Side-chain substitutions in a minibinder against a Natronobacterium texcoconense protein

The binder covers a surface of strands and adjoining loops on an HTH DNA binding domain-containing protein from Natronobacterium texcoconense. This surface offers aliphatic and aromatic side chains, exposed backbone groups and several charged residues. The binder, 63 residues long, lays two helices across it.

Target sequence: MKRVTFRGRYPESVRHPIHRRITEVDGVSRGKLLAWGPRGSATTLAWYDAESAVVDELLAPIEAVSTVDLIAGDGGTYAFVHQSEYELESAIIELVTGARVVFLPPITFHDSGTVRFEAVGESSSLGEFYADIREYVGCEIERVRPFARRESRGELTERQRDALDAAVAVGYYDVPRTGAVADVAAELDCSRSTAGELIRKAEARVMTAAATSGGISDSV

Starting binder sequence: RKLSDDEFLELARELFDNNEETVYDFLDEIGDDEEDREELLEIIETIREMFDEFLRVFERRQQ

The predicted pose of the binder on its target:
């Protein structure tokens, strides 16, 4: 199994109407497709980094969009979109639905005209998808990760592992301590509360594993 | 026609459930590799966090 990050650029002639609008409308730079229905449903939940009035302007001229409901939040707007039909080319839809891979939310549409998404699957299935989709779009692989390598797989999420690595690097675990949670937050480019939460969650997983893996707590 | 808040929430939940079900269906296909299964379960948890973030925004809007 592998986890692959793809970055694609549609030719203008086949670009999804909503994505084209993102490249044209001022005040929005990203759209994220967060959730979608099963095959035969063209209903989606999306998020845009814009106020609801701008998202209304973004979506209003798209003829295939039949229902739009917006929920404004901090930093952006959620959009529930129902389309009368898929607006991608049928060949692309057939590739995506026929691929033996799982596409991970979010799918991100940038105002540069690029789309970014992740998929997981067997190497052969991902290779077939990549070979096929390149016939239609300027698609490239941005990153490949082993999906479940024993050596690289921890009980930690990537963010939790990054927080522990930063904590070690800044001296948070030194005795005596030479770094604080604020230094970890700066390293991660996040708030102190976020860094503190990530550290606590990572510590809980590591310390619980050490206590239950036998012998170590008895030896120390 | 505009959705009520309850209709909006229910449809959003259905969409996120579909994303999770797609990963669960793939879990059933990959056989006995425990490490692959654990990674797919982590992905399901990530999808749930995305719904929880949406729900927090949705609930704050009602205030």
């Amino acid at each position: 199994m592998k986890r692959v990050t793809f970055r694609g650029r549609y030719p203008e002639s086949v670009r999804h109407p909503i994505h084209r609008r993102i490249t044209e409308v001022d005040g929005v730079s990203r759209g994220k497709l967060l959730a979608w229905g099963p095959r035969g449903s063209a209903t989606t939940l999306a998020w845009y980094d814009a106020e609801s009035a701008v998202v209304d302007e973004l979506l209003a001229p798209i003829e295939a969009v039949s229902t739009v409901d917006l929920i404004a939040g901090d930093g952006g707007t959620y959009a529930f979109v129902h389309q009368s039909e898929y607006e991608l080319e049928s060949a692309i839809i057939e590739l995506v639905t026929g691929a033996r891979v799982v596409f991970l939310p979010p799918i991100t549409f940038h105002d540069s005209g690029t789309v970014r998404f992740e998929a997981v699957g067997e190497s052969s299935s991902l290779g077939e998808f990549y070979a096929d989709i390149r016939e239609y779009v300027g698609c490239e692989i941005e990153r490949v990760r082993p999906f479940a390598r024993r050596e690289s797989r921890g009980e930690l999420t990537e963010r939790q592992r990054d927080a522990l690595d930063a904590a070690v690097a800044v001296g948070y675990y030194d005795v005596p301590r030479t770094g604080a949670v604020a230094d970890v937050a700066a390293e991660l480019d996040c708030s102190r509360s976020t860094a503190g939460e990530l550290i606590r969650k990572a510590e809980a997983r590591v310390m619980t594993a050490a206590a239950t893996s036998g012998g170590i707590s008895d030896s120390v | 026609r505009k959705l009520s808040d309850d209709e909006f929430l229910e449809l959003a939940r259905e969409l996120f459930d579909n994303n999770e079900e797609t990963v669960y269906d793939f879990l059933d296909e990959i056989g006995d590799d425990e490490e692959d299964r654990e990674e797919l379960l982590e992905i399901i948890e990530t999808i749930r966090e995305m719904f929880d973030e949406f729900l927090r925004v949705f609930e704050r809007r009602q205030q």

All structures and binding outcomes here are computed predictions, not measurements. Each variant is compared with the parent sequence, the best design up to that point. Substitutions are always in the binder, and the partners they contact are in the target.

(1) The first variant combines F16Y, N19Q and L40Y. In helix 1, Phe16 rests on target Ala35 and Leu45, while Asn19 hydrogen-bonds to the backbone of Leu34 and Trp36; in helix 2, Leu40 meets target Phe147. After these substitutions, the binder is predicted to hold the target far more loosely than the parent sequence does. No reliable bound arrangement emerges. Bulkier rings or a longer amide may disrupt a close fit, but their effects cannot be separated, and none is kept.

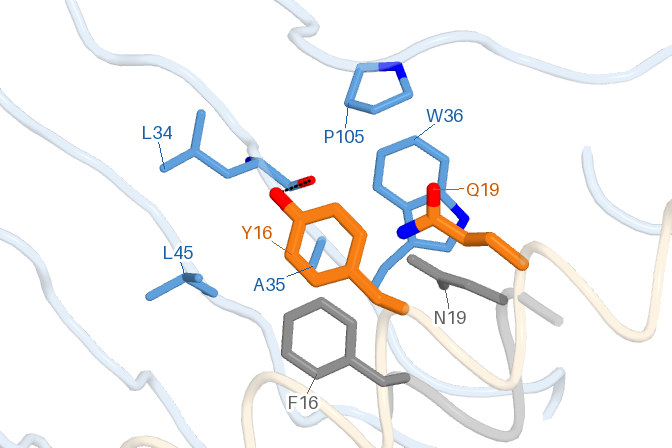
N19Q and F16Y near target Leu34, Ala35, Trp36 and Leu45, with old side chains in gray, new ones in orange and target residues in blue. Only one of the repeated predictions is pictured each time, with dashes for its possible hydrogen bonds; the text follows the consensus of the predictions, so the two can differ.

(2) L15M and F58S alter one residue in each helix. Leu15 sits among target Ala35, Trp36, Thr43, Thr44, Leu45 and Phe80, whereas Phe58 touches Ile71. Here the pair sharply lowers predicted binding and is discarded. The binder can no longer be placed with confidence. Flexible methionine may fill the leucine's site poorly, although serine could also weaken the end of helix 2.

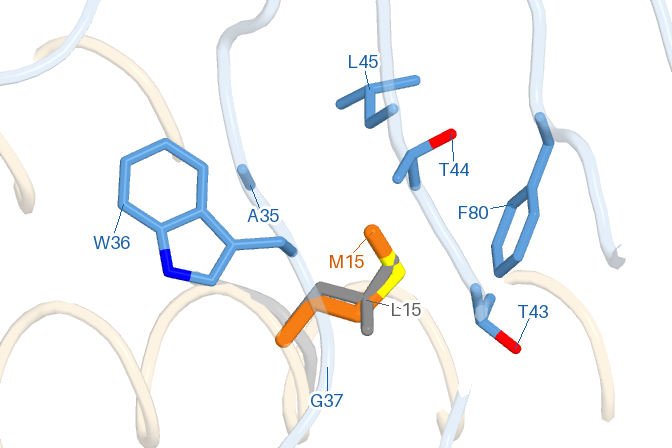
L15M among target Ala35, Trp36, Thr43, Leu45 and Phe80.

(3) L11A shortens a helix 1 side chain that lies against target Phe80. The model suggests that this leaves affinity higher than before. Ala11 still contacts Phe80, so a methyl group appears sufficient, perhaps letting the helix settle more comfortably over the ring. L11A enters the parent sequence.

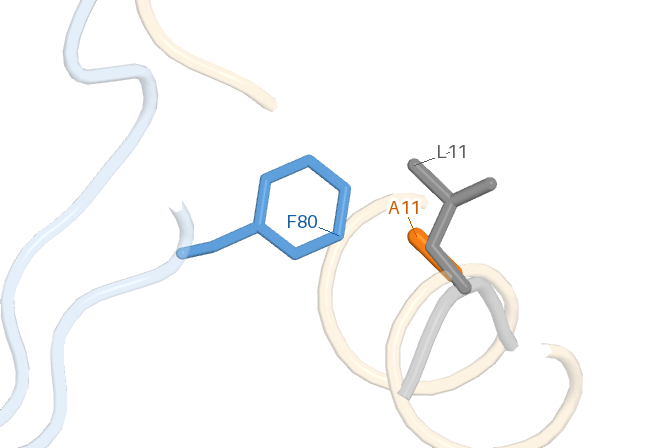
L11A beside target Phe80.

(4) E42L, V57R and F58R all fall in helix 2. Glu42 has no persistent partner, Val57 contacts target Gly73, Asp74 and Tyr78, and Phe58 contacts Ile71. With these substitutions, the modelled hold on the target is much looser, and the parent sequence stands. The binder adopts a different pose: Arg57 hydrogen-bonds to the target's Leu70 backbone and touches Ile71, Arg58 forms a salt bridge with Asp69, and Leu42 remains unengaged. The new polar links apparently do not compensate for the original fit.

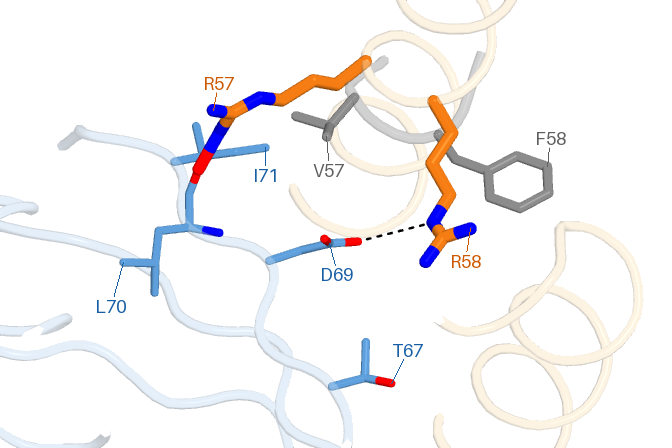
V57R and F58R near target Asp69, Leu70 and Ile71, with the old binder superposed on the new pose.

(5) This variant carries K2N, I43Y and F58Y. Lys2, in the binder's opening loop, grazes target Val68 and Asp69; in helix 2, Ile43 lies against Leu104 and Phe147, and Phe58 against Ile71. Here the combination lowers computed binding and is dropped. Tyr43 keeps Leu104 and bonds to the Pro105 backbone but loses Phe147, Asn2 disengages, and Tyr58 retains Ile71. Poorer nonpolar packing may be responsible, since binder Leu3 and Phe8 also lose target Phe80 and Leu45, respectively.

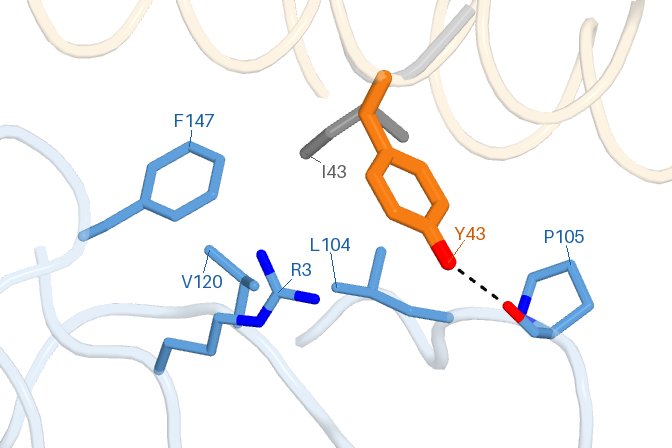
I43Y near target Leu104, Pro105 and Phe147.

(6) E38A removes a helix 2 carboxylate that has no stable target contact. The model suggests that affinity stays about where it was. Ala38 is equally unengaged, consistent with a position that contributes little to the interface, and Glu38 is retained.

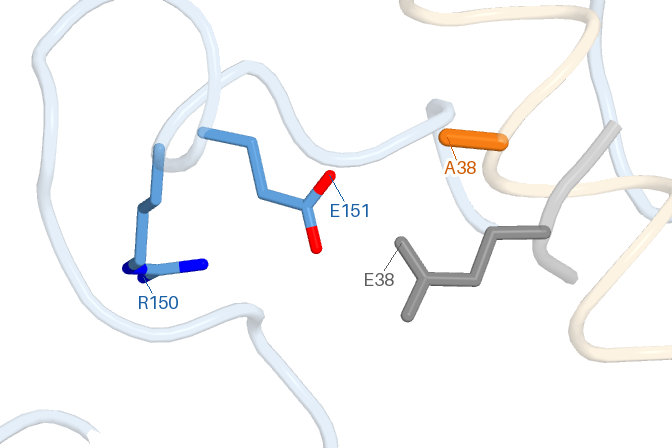
E38A with target Arg150 and Glu151.

(7) T22Q lengthens a helix 1 residue that brushes target Val102. After this substitution, the binder is expected to hold on about as tightly as the parent sequence does. Gln22 gains a hydrogen bond to target Trp36, whose benefit may be offset by the cost of ordering and desolvating a flexible amide. Thr22 stays.

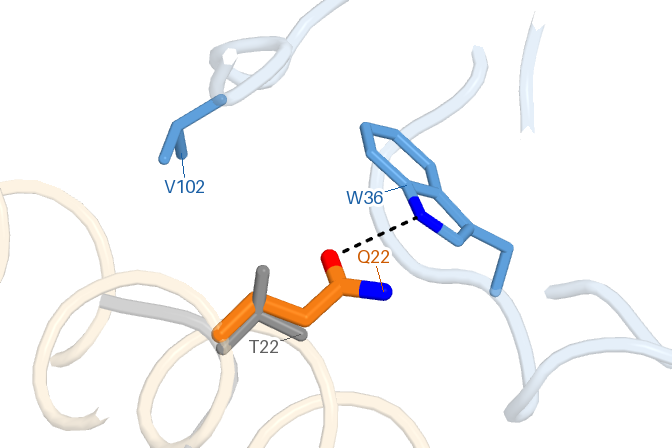
T22Q with target Trp36 and Val102.

(8) A12V in helix 1 accompanies E49D and E53R in helix 2. Ala12 lightly touches target Leu45 and Phe80, Glu49 has no regular partner, and Glu53 lies near the similarly charged target Asp74. Here the substitutions raise predicted binding, and all three are carried forward. Val12 packs against Leu45, Arg53 skims Asp74 and Tyr78, and Asp49 remains free, while binder Phe8 and Met50 lose target Leu45 and Leu34, respectively. Fuller packing and relief of charge repulsion are both plausible causes, but neither is isolated.

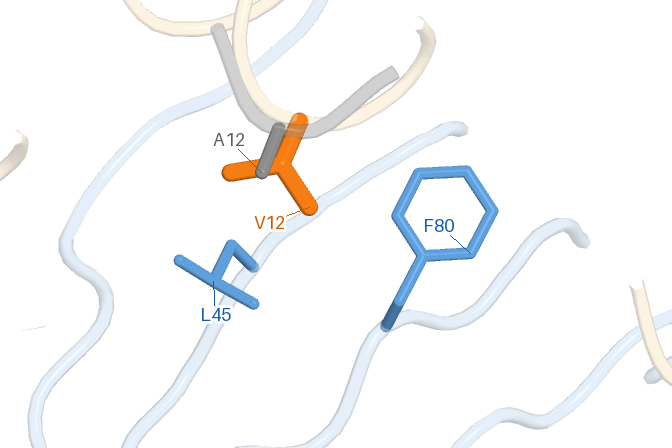
A12V beside target Leu45 and Phe80.

(9) K2H replaces the loop lysine that grazes target Val68 and Asp69. The model leaves affinity essentially unchanged, and Lys2 is kept. His2 makes the same glancing contacts, suggesting little need for lysine specifically. A salt bridge appears between binder Glu42 and target Lys201 without evident benefit.

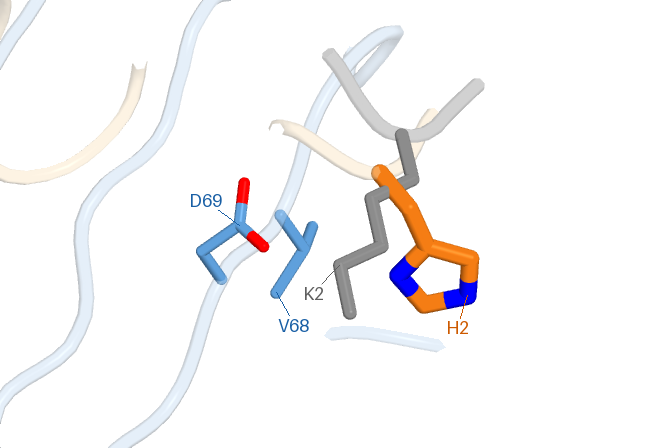
K2H beside target Val68 and Asp69.

(10) M50L, R53H and F54V alter neighbouring turns of helix 2. Met50 lies on target Pro105 and Pro106, Arg53 skims Asp74 and Tyr78, and Phe54 contacts Leu45 and Tyr78. After these substitutions, the predicted hold is looser than that of the parent sequence, which is retained. Leu50 exchanges the prolines for Leu34, His53 hydrogen-bonds to Asp74, and Val54 keeps both partners with a smaller side chain. Binder Ile47 also loses target Pro105, so thinner coverage of this nonpolar stretch is a likely explanation.

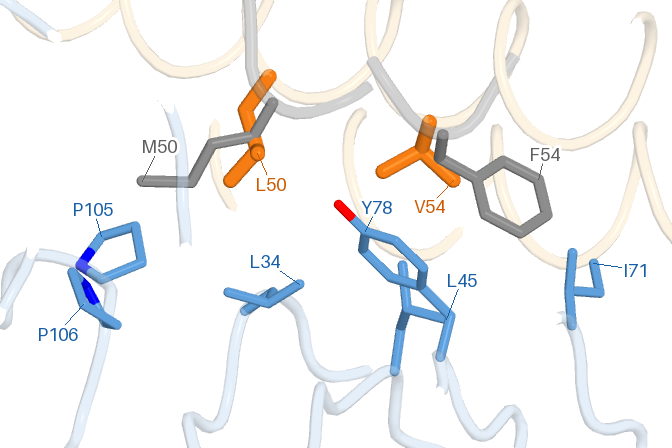
F54V and M50L near target Leu34, Leu45, Tyr78, Pro105 and Pro106.

(11) L3Y and D36W introduce two aromatic residues. Loop residue Leu3 contacts target Thr67, Asp69 and Phe80 and makes a backbone hydrogen bond to Asp69; Asp36 in helix 2 touches target Met1 and Phe147. Here the pair keeps computed binding steady and is not adopted. Binder Trp36 keeps the aspartate's partners, whereas Tyr3 loses the hydrogen bond and only brushes Asp69 and Phe80. A gain at one site may cancel a loss at the other, or both may matter little.

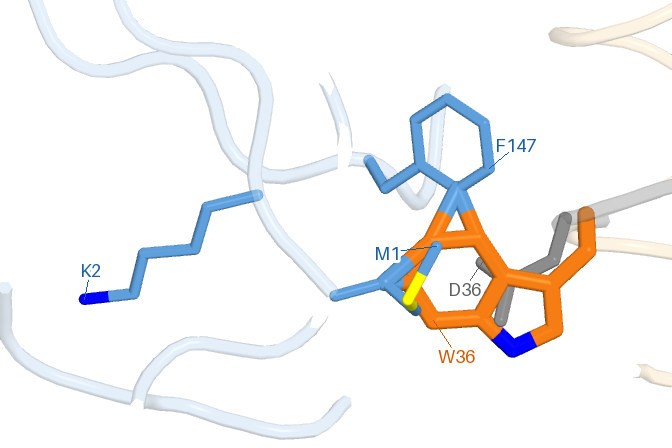
D36W near target Met1, Lys2 and Phe147.

(12) R48E reverses the charge of a helix 2 residue with no lasting target contact. The model suggests that affinity remains roughly as before, and Arg48 stays. Glu48 also finds no partner, which probably explains the tolerance, although binder Leu3, Val12 and Val57 each lose some packing.

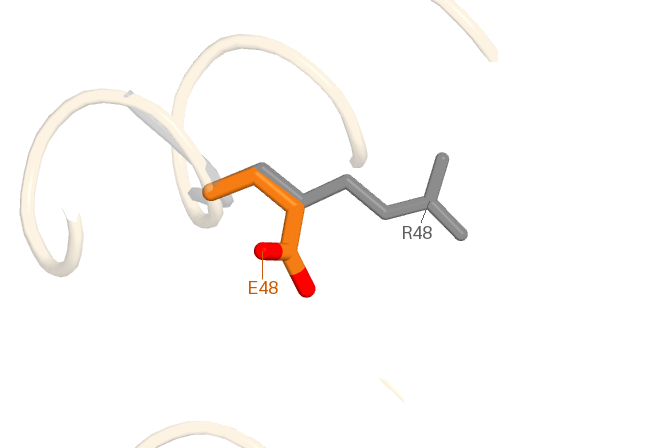
R48E with the old binder superposed on the new pose and no target residue close enough to draw.

(13) F8L and F26L replace two rings in helix 1. Phe8 contacts target Asp69, Ile71 and Phe80, and Phe26 contacts Met1, Val102 and Gly121. After these substitutions, the binder is predicted to hold the target more tightly, and both join the parent sequence. Leu8 preserves its partners, while Leu26 keeps Met1 and Val102 and trades Gly121 for Val120 and Phe147. Binder Ile30 also reaches target Phe147. Leucine may seat this end of the helix better, though either substitution could supply the gain.

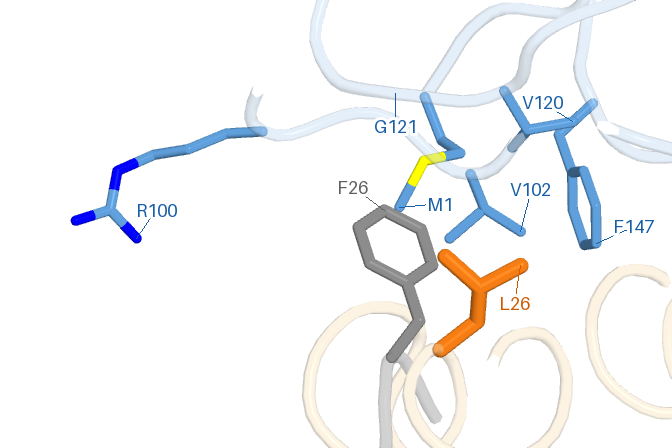
F26L among target Met1, Val102, Val120, Gly121 and Phe147.

(14) F58L alone changes the helix 2 ring that touches target Ile71. Here the substitution keeps predicted binding level, and Phe58 remains. Leu58 makes no stable contact, implying that the ring's packing is dispensable. Its removal alone is therefore unlikely to explain variants 2 and 4, although serine and arginine may carry costs of their own.

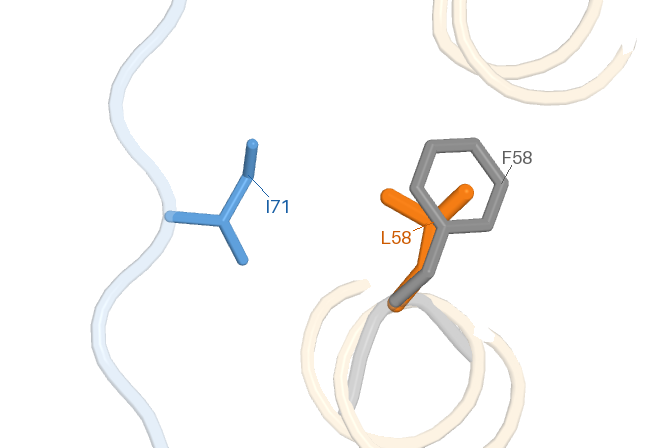
F58L with target Ile71.

(15) N19P replaces the helix 1 asparagine that bonds to the backbone of target Leu34 and Trp36 and lies against Ala35 and Trp36. The model suggests that this leaves affinity far lower than before, so Asn19 is kept. Pro19 has no steady partner, and binder Leu8 and Leu26 lose some packing. Proline cannot donate hydrogen bonds and tends to distort helices, and both properties probably contribute.

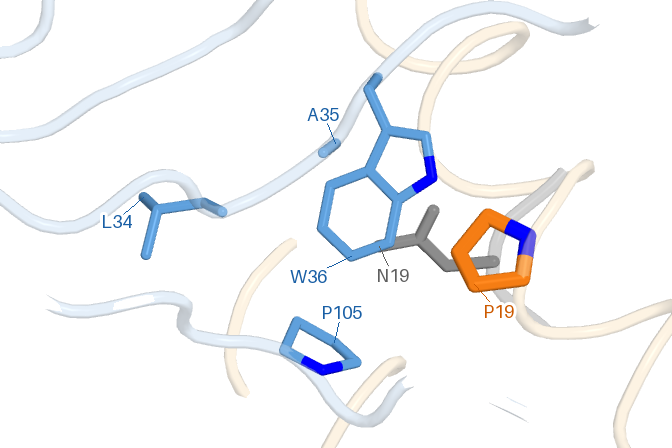
N19P near target Leu34, Ala35 and Trp36.

(16) L15I and F16Q in helix 1 are combined with E39D in helix 2. Leu15 occupies the site around target Trp36, Leu45 and Phe80, Phe16 covers Ala35 and Leu45, and Glu39 pairs with Arg3 while touching Phe147 and Ala148. After these substitutions, the modelled hold is looser, and none is retained. Ile15 keeps the leucine's partners and adds Gly37, and Asp39 forms salt bridges with Arg3 and Arg145, but Gln16 merely grazes Ala35. Binder Asn19 also loses its bond to target Leu34. The losses along helix 1 may outweigh the added charge pairing.

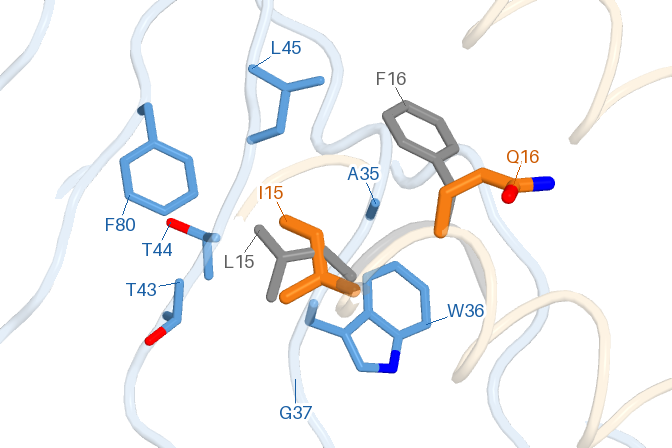
L15I and F16Q near target Ala35, Trp36, Leu45 and Phe80, with the old binder superposed on the new pose.

The best design is variant 13, which carries F8L, L11A, A12V, F26L, E49D and E53R. Its interface is modelled with confidence, and it is predicted to bind far better than the starting design.

Final binder sequence: RKLSDDELLEAVRELFDNNEETVYDLLDEIGDDEEDREELLEIIETIRDMFDRFLRVFERRQQ

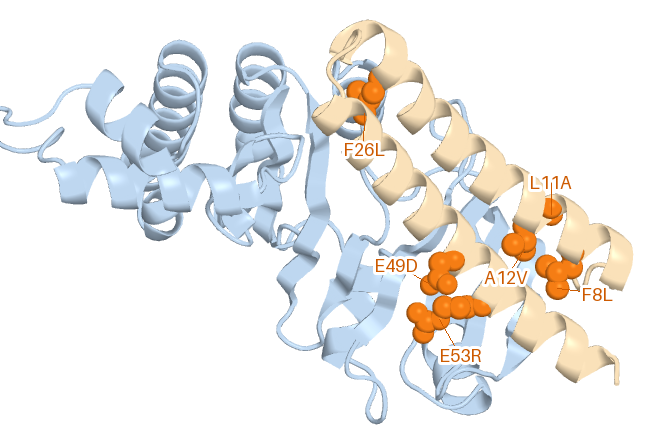
The final complex, with the target in pale blue, the binder in pale orange and side chains that differ from the start as orange spheres.

The predictions favor a largely nonpolar binding face with a polar anchor, in which binder Asn19, accompanied by Asn18, bonds to the target backbone around Leu34 and Trp36. Beside it, binder Leu15 and Phe16 cover target Ala35 and Leu45. Every variant altering position 15, 16 or 19 fares worse, although only N19P is tested alone. Elsewhere on helix 1, modest aliphatic side chains are favored: alanine at 11 and, on the evidence of combined substitutions, valine at 12 and leucine at 8 and 26.

On helix 2, the favored design places Leu40 and Ile43 against target Phe147, Ile47 and Met50 against target Pro105, and Phe54 and Val57 against target Tyr78. It pairs binder Glu35 and Glu39 with target Arg150 and Arg3, respectively, and has no acid at position 53 near target Asp74. Single substitutions at binder positions 2, 22, 38, 48 and 58 make little predicted difference. The predictions argue against proline at the anchor, and against combinations that give up nonpolar packing for additional hydrogen bonds or salt bridges.